# Side-chain swaps in a minibinder against a DUF1579 domain-containing protein

The target is a DUF1579 domain-containing protein from Sphingomonadaceae.

Target sequence: MAASTDAHCAEQPSSPVPPSVMVLEGCWEGSGDVTGKPVALAVNAYLIVQGAMLAIEAVSSAIDDPDDQYAAHLVFGGTGKQSGPKADQIVGYWADSFGGAFAAPGRGIGSADGIEMTYQYSDNAFVNRWRISGDRLTWQIAARDRKGVEKPFASYVLHKAACGS

Starting binder sequence: MRKMTEEEKEELLSMIQEAKEKTDSEATKELLDKMEDFVDEKGKKGIGWQYYGIFLFILYMLL

Here is the predicted structure of the unmutated complex.
Amino acid sequence: MAASTDAHCAEQPSSPVPPSVMVLEGCWEGSGDVTGKPVALAVNAYLIVQGAMLAIEAVSSAIDDPDDQYAAHLVFGGTGKQSGPKADQIVGYWADSFGGAFAAPGRGIGSADGIEMTYQYSDNAFVNRWRISGDRLTWQIAARDRKGVEKPFASYVLHKAACGS
Amino acid sequence: MRKMTEEEKEELLSMIQEAKEKTDSEATKELLDKMEDFVDEKGKKGIGWQYYGIFLFILYMLL
């Protein structure tokens, strides 16, 4: 009885992006709502820094006013563990068009169909939930207060799209 | 592009001040200072309605 399935694979980065984050890779388009305002959204998610992190470029515009635009740049990475309890832990960073003073680190956890990231702002947090089902990607953001009570902040539904123009 | 009016700017600044007076949290005061700076600086150049709505939401949560 032999364990004969050991294939030599291409060398992996020392701290590879977790599989739960990799499901977000690619280009996505759709629409959503931010604090009651309808927006169109485009997302481009791609590997950076030698495959150790995934970057997301998100750009939205208000449907009723295309010049009313918002942009975010997110990065996600793993802890470097490939097994055990920390293998699904995610670290990240949020920067957006509010400016660098509002940039914040985030922490989260992955699963087979998505990730949940928490970004601390004062004594409150924004909890981001990304979920994948086939060619559909949902991104939901809730504000969580000191007592753990969540209120909806933003919600988007996206579909796989061609990258580029 | 619809821009924040002077009345909307004054509303945000008033809510920021009220939130500063209500909170004991240094982290919250620091956030409110950043929001105040944003409103003051971007109010001179105009900001989109999307940013006004987001700040109003945050201030509503803090108050």

All complexes described here are computed models, and the binding outcomes drawn from them are predictions rather than measurements.

## The ends of helix 3 and the start of helix 2

The first candidate carries p.Gln50Ile, near the start of binder helix 3, and can be thought of as a predicted upgrade to binding. The glutamine hydrogen-bonds to target Ser60 and the Asp68 backbone. Isoleucine gives up these side-chain bonds, keeps the main-chain bond to Asp68, and gains packing against target Val39, Ser61, Ala62 and Gln69. A compact, branched side chain appears to fit this patch well, and the candidate becomes the working design.

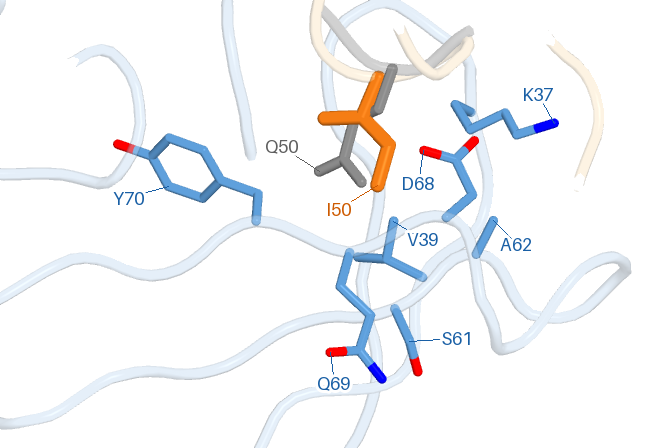
The p.Gln50Ile swap among target Val39, Ser61, Ala62, Asp68 and Gln69, with the old side chain gray, the new one orange and target residues blue. These views use one predicted model apiece and draw its polar contacts as dashes; a bond that most other predictions lack is treated as absent in the text.

Against the working design, p.Leu62Arg, at the far end of helix 3, likely loses heavily on predicted binding. Leucine only grazes target Ser122 and Asn124, and arginine only Asn124, while binder Phe55 loses contact with target Phe102. These small changes do not explain so large a loss. Leucine stays.

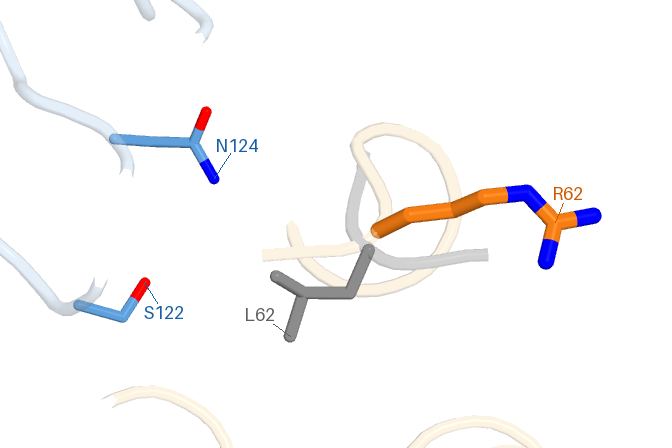
The p.Leu62Arg swap beside target Ser122 and Asn124.

Once p.Ala27Ser is made in helix 2, the binder is expected to grip the target about as tightly as the working design does. Either small residue rests against target Ser122, and the hydroxyl adds no hydrogen bond to the target. Binder Phe55 again parts from target Phe102, suggesting that this loss alone costs little. The swap is not kept.

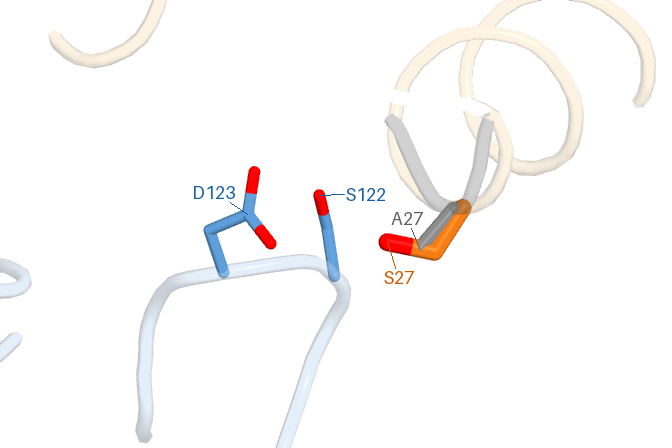
The p.Ala27Ser swap with target Ser122 and Asp123.

Predicted affinity following p.Trp49Arg, at the start of helix 3, increases relative to the working design. The tryptophan's packing on target Lys37 disappears, while the main-chain bond to target Asp68 persists. Binder Ile50 now reaches Lys37, and binder Arg2 forms a salt bridge with target Asp64, though it also nears the positive Lys37. The gain may reflect these adjustments, or a better charge match with the target's aspartate-rich loop. Arg49 is carried forward.

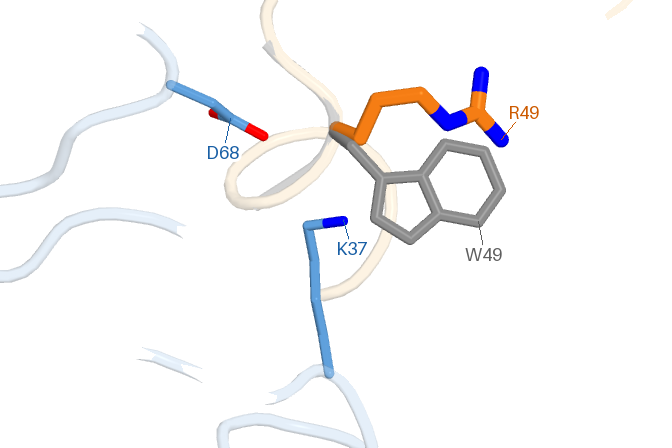
The p.Trp49Arg swap with target Lys37 and Asp68.

## The N-terminal loop and the face of helix 2

With p.Arg2Trp in place in the binder's N-terminal loop, modelled binding is weaker than for the working design. Arginine supplies the salt bridge to target Asp64 and a main-chain hydrogen bond to Asp65, whereas tryptophan merely brushes Asp65. Binder Met1 also leaves target Asp68, so the bulky ring seems to loosen the terminus from the acidic loop. Arg2 is retained.

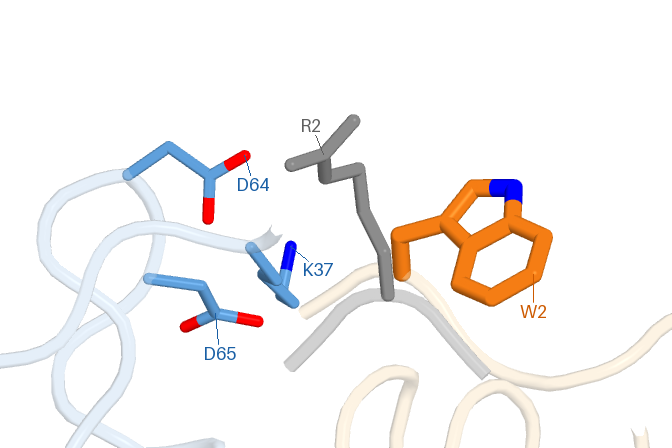
The p.Arg2Trp swap near target Lys37, Asp64 and Asp65.

The helix 2 swap p.Thr28Tyr amounts to a large predicted downgrade. In the working design, threonine hydrogen-bonds to target Ser122. With tyrosine, the binder cannot be placed reliably on the target, so new contacts cannot be read. The ring may simply be too large for the site, and the candidate is dropped.

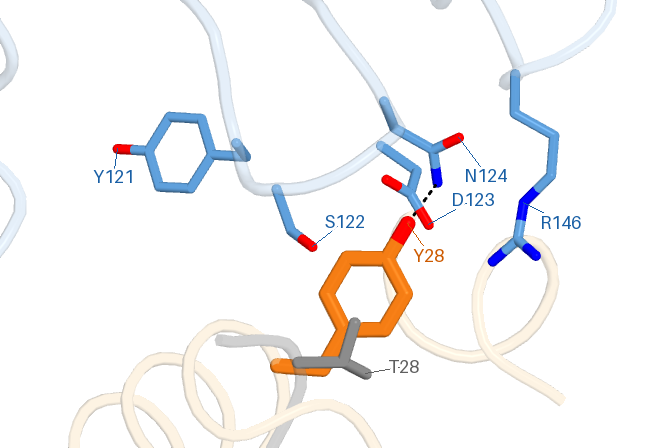
The p.Thr28Tyr swap with target Tyr121, Ser122, Asp123, Asn124 and Arg146.

Set against the working design, p.Phe38Met, further along helix 2, is predicted to lose on binding by a wide margin. Phenylalanine lies against both Phe98 and Phe102 of the target, but methionine reaches only Phe98. Binder Leu31 and Met35 gain contact with Phe98, while binder Ala27 and Thr28 let go of target Ser122. The rigid ring plausibly seats the whole helix in a way a flexible chain cannot. Phe38 remains.

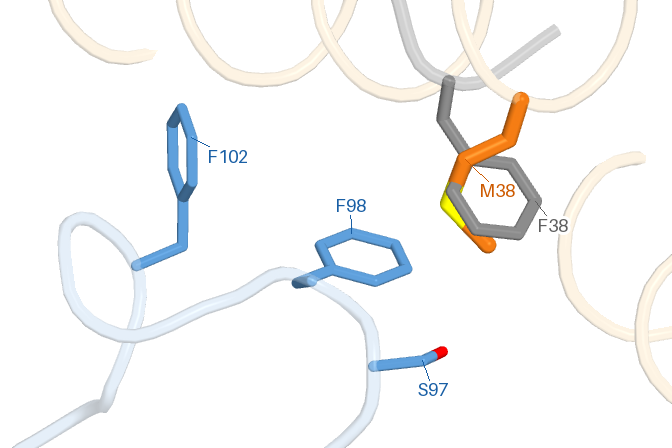
The p.Phe38Met swap facing target Ser97, Phe98 and Phe102.

Once p.Thr28Leu is made, the binder is expected to hold the target far more loosely than the working design does. Leucine touches target Ser122 but cannot hydrogen-bond to it, and the distant salt bridge between binder Arg2 and target Asp64 is lost. Together with the tyrosine result, this suggests a preference for a small polar residue. Threonine is kept.

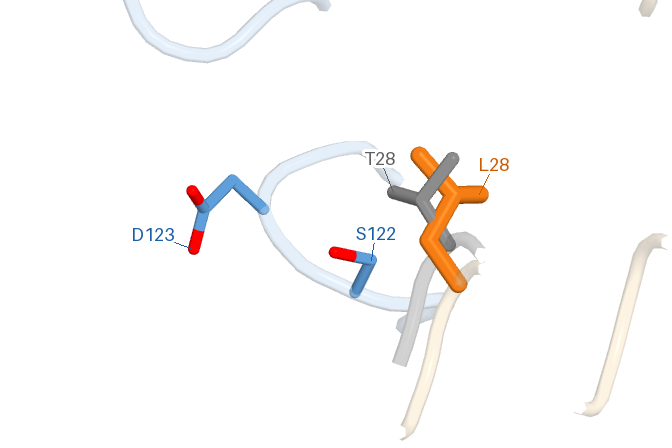
The p.Thr28Leu swap beside target Ser122 and Asp123.

## Along helix 3

Computed affinity following p.Ile50Thr is maintained at about the level of the working design. Threonine gives up the isoleucine's broad packing but adds a side-chain hydrogen bond to target Asp68, and binder Tyr51 bonds to the backbone of target Gln69. Polar contacts apparently compensate for the lost packing. The working design keeps isoleucine.

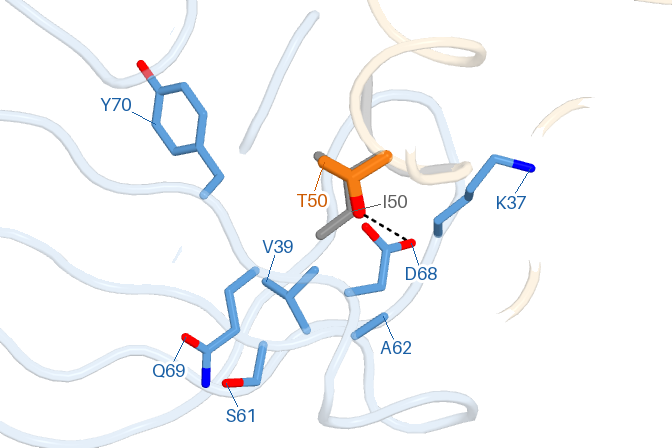
The p.Ile50Thr swap among target Lys37, Val39, Asp68 and Gln69.

With p.Ile50Ala in place, predicted binding is far weaker than for the working design. No dependable model of the complex emerges, but a methyl group presumably offers neither the packing of isoleucine nor the hydrogen bond of threonine. The swap is discarded.

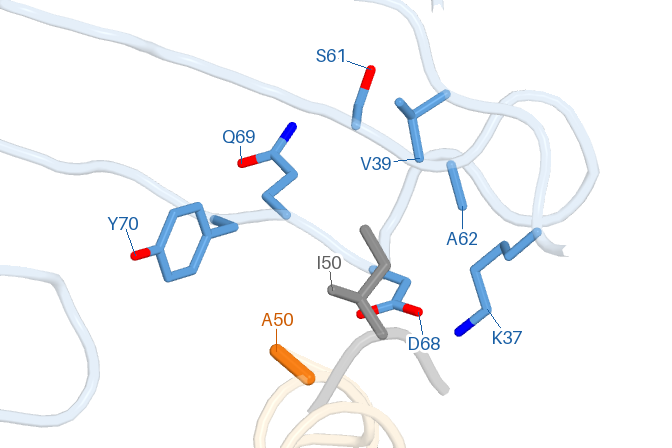
The p.Ile50Ala swap among target Val39, Ser61, Ala62 and Asp68.

Near the end of helix 3, p.Met61Phe can be regarded as neutral for predicted binding. The ring keeps the methionine's contacts with target Asn124 and Ala143 and extends to Arg144, Asp145 and Lys151, while binder Arg2 loses its salt bridge. The added surface may be worth little, or may be offset by that loss. The candidate is not adopted.

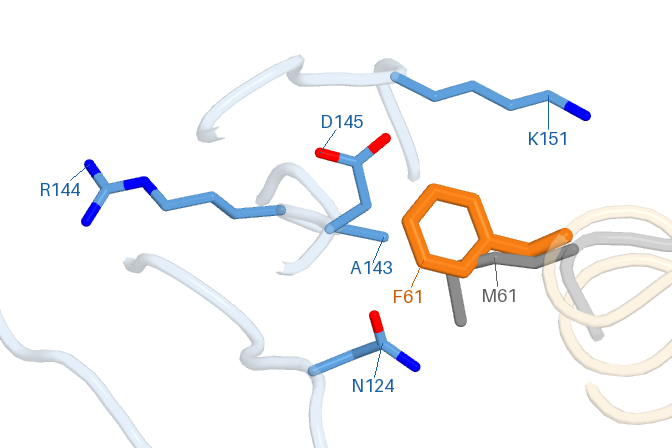
The p.Met61Phe swap with target Asn124, Ala143, Arg144, Asp145 and Lys151.

Against the working design, the helix 3 combination p.Tyr51Lys + p.Met61Glu + p.Leu62Phe likely wins on predicted binding. Lys51 preserves the tyrosine's hydrogen bond to target Ser97 and its packing on Ser97 and Phe98, and adds a bond to the Ser97 backbone. Glu61 exchanges packing on target Asn124 and Ala143 for hydrogen bonds to Tyr121 and Asn124. Phe62, like the leucine, only skims the target. The new polar bonds are a plausible cause, but no single swap can be credited. All three enter the working design.

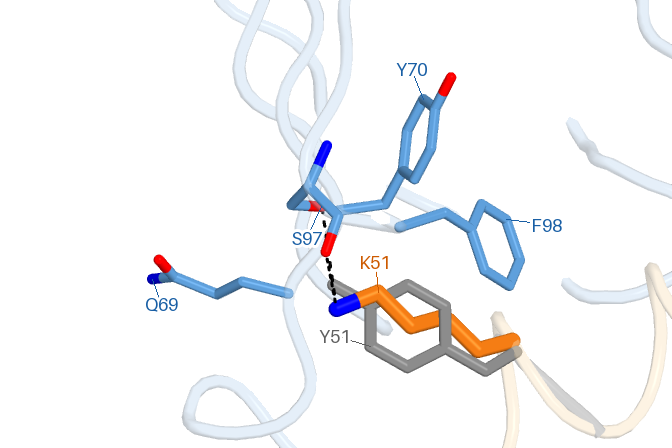
The p.Tyr51Lys swap with target Gln69, Tyr70, Ser97 and Phe98.

## The target's acidic loop and aromatic patch

Once p.Ile50Glu is made, the binder is expected to grip more loosely than the new working design. The main-chain bond to target Asp68 survives, but the isoleucine's packing is gone and a carboxylate now sits close to that aspartate. Lost packing and charge repulsion probably both contribute. Ile50 stays.

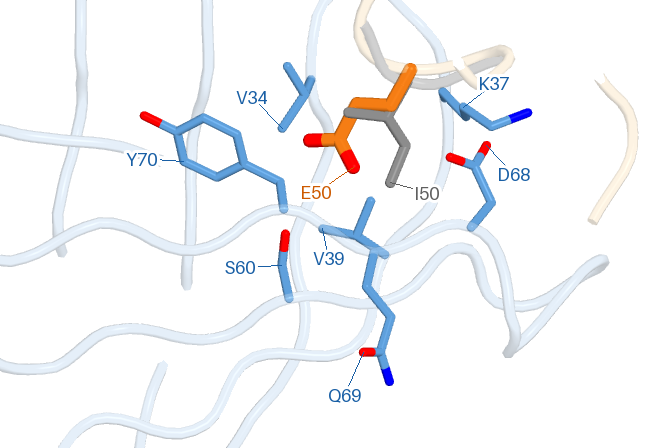
The p.Ile50Glu swap near target Lys37, Val39, Ser60 and Asp68.

Modelled affinity following p.Met35Phe, in helix 2, decreases relative to the working design. Both side chains lie against target Phe102, but with the ring present, binder Phe55 loses Phe102 and binder Lys51 loses its bond to the side chain of target Ser97. Binder Ile50 and Ile54 gain contact with target Tyr70. The stiffer residue may shift how helix 3 sits, and methionine is retained.

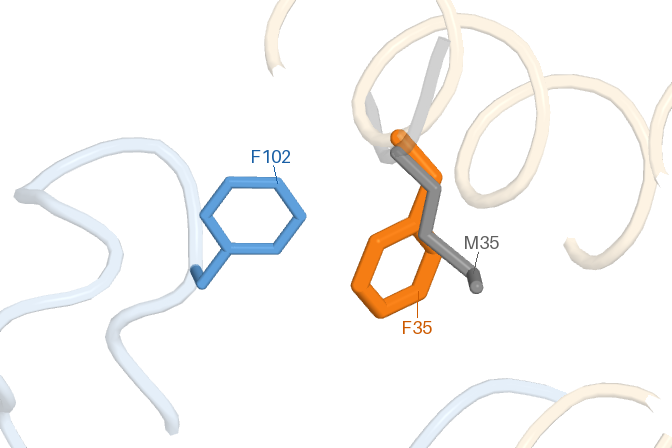
The p.Met35Phe swap beside target Phe102.

With p.Arg49Trp + p.Ile50Gln + p.Glu61Met in place, restoring three starting residues, predicted binding is far weaker than for the working design. Trp49 makes the same contacts as the arginine. Gln50 trades the isoleucine's packing for bonds to target Ser60 and the Asp68 backbone, and Met61 replaces the bonds to target Tyr121 and Asn124 with packing on Asn124 and Ala143. The loss agrees with the earlier single swaps at binder positions 49 and 50, but leaves the share of position 61 unresolved. The candidate is set aside.

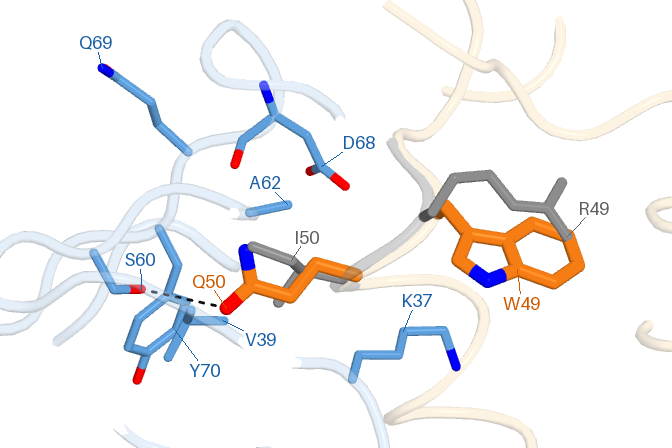
The p.Arg49Trp + p.Ile50Gln swaps among target Lys37, Val39, Ser60 and Asp68.

In the N-terminal loop, p.Arg2Lys can be thought of as neutral for predicted binding. Lysine keeps the main-chain bond to target Asp65, while shedding both the salt bridge to Asp64 and the unfavorable approach to Lys37. These changes may roughly cancel, and the working design keeps arginine.

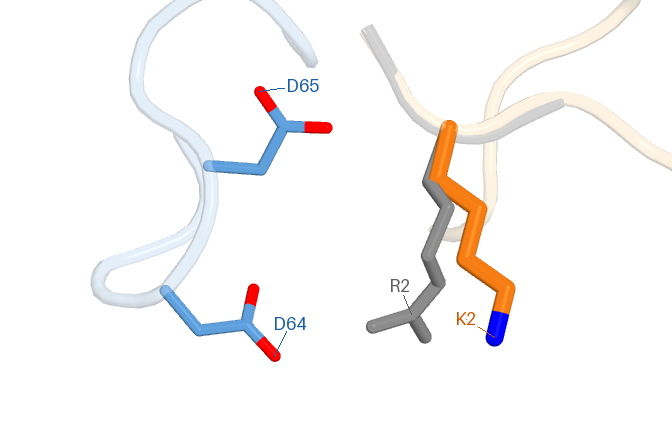
The p.Arg2Lys swap with target Asp64 and Asp65.

## The interface as a whole

The best design overall carries p.Trp49Arg + p.Gln50Ile + p.Tyr51Lys + p.Met61Glu + p.Leu62Phe. It is predicted to bind far better than the starting design, and its interface is modelled with confidence.

Final binder sequence: MRKMTEEEKEELLSMIQEAKEKTDSEATKELLDKMEDFVDEKGKKGIGRIKYGIFLFILYEFL

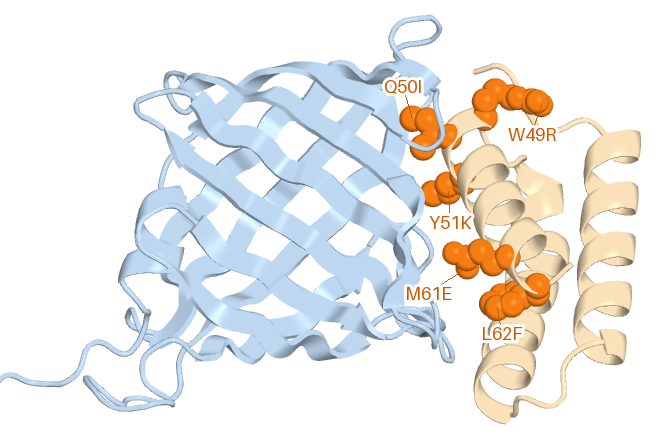
The whole final complex, with the target pale blue, the binder pale orange and the side chains that differ from the start as orange spheres.

The predictions favor a hydrophobic center bordered by polar contacts. Binder Leu31, Met35, Phe38 and Phe55 cover the patch formed by target Phe98 and Phe102, with phenylalanine preferred at position 38 and methionine at 35. Binder Ile54, Phe57 and Ile58, which no candidate varies, extend this surface over target Val34, Phe126 and Phe153.

Beside the target's acidic loop, the models favor a β-branched residue, isoleucine or threonine, at binder position 50, arginine at 49, and arginine or lysine at 2. Binder Lys51 and Glu61, which hydrogen-bond to target Ser97 and to Tyr121 and Asn124 respectively, are supported only as a set with Phe62. Threonine is preferred at binder position 28, although its bond to target Ser122 is not evident in the final model.

The predictions argue against tryptophan at binder positions 2 and 49, bulky residues at 28, phenylalanine at 35, methionine at 38 and arginine at 62, and against alanine, glutamine or glutamate at 50.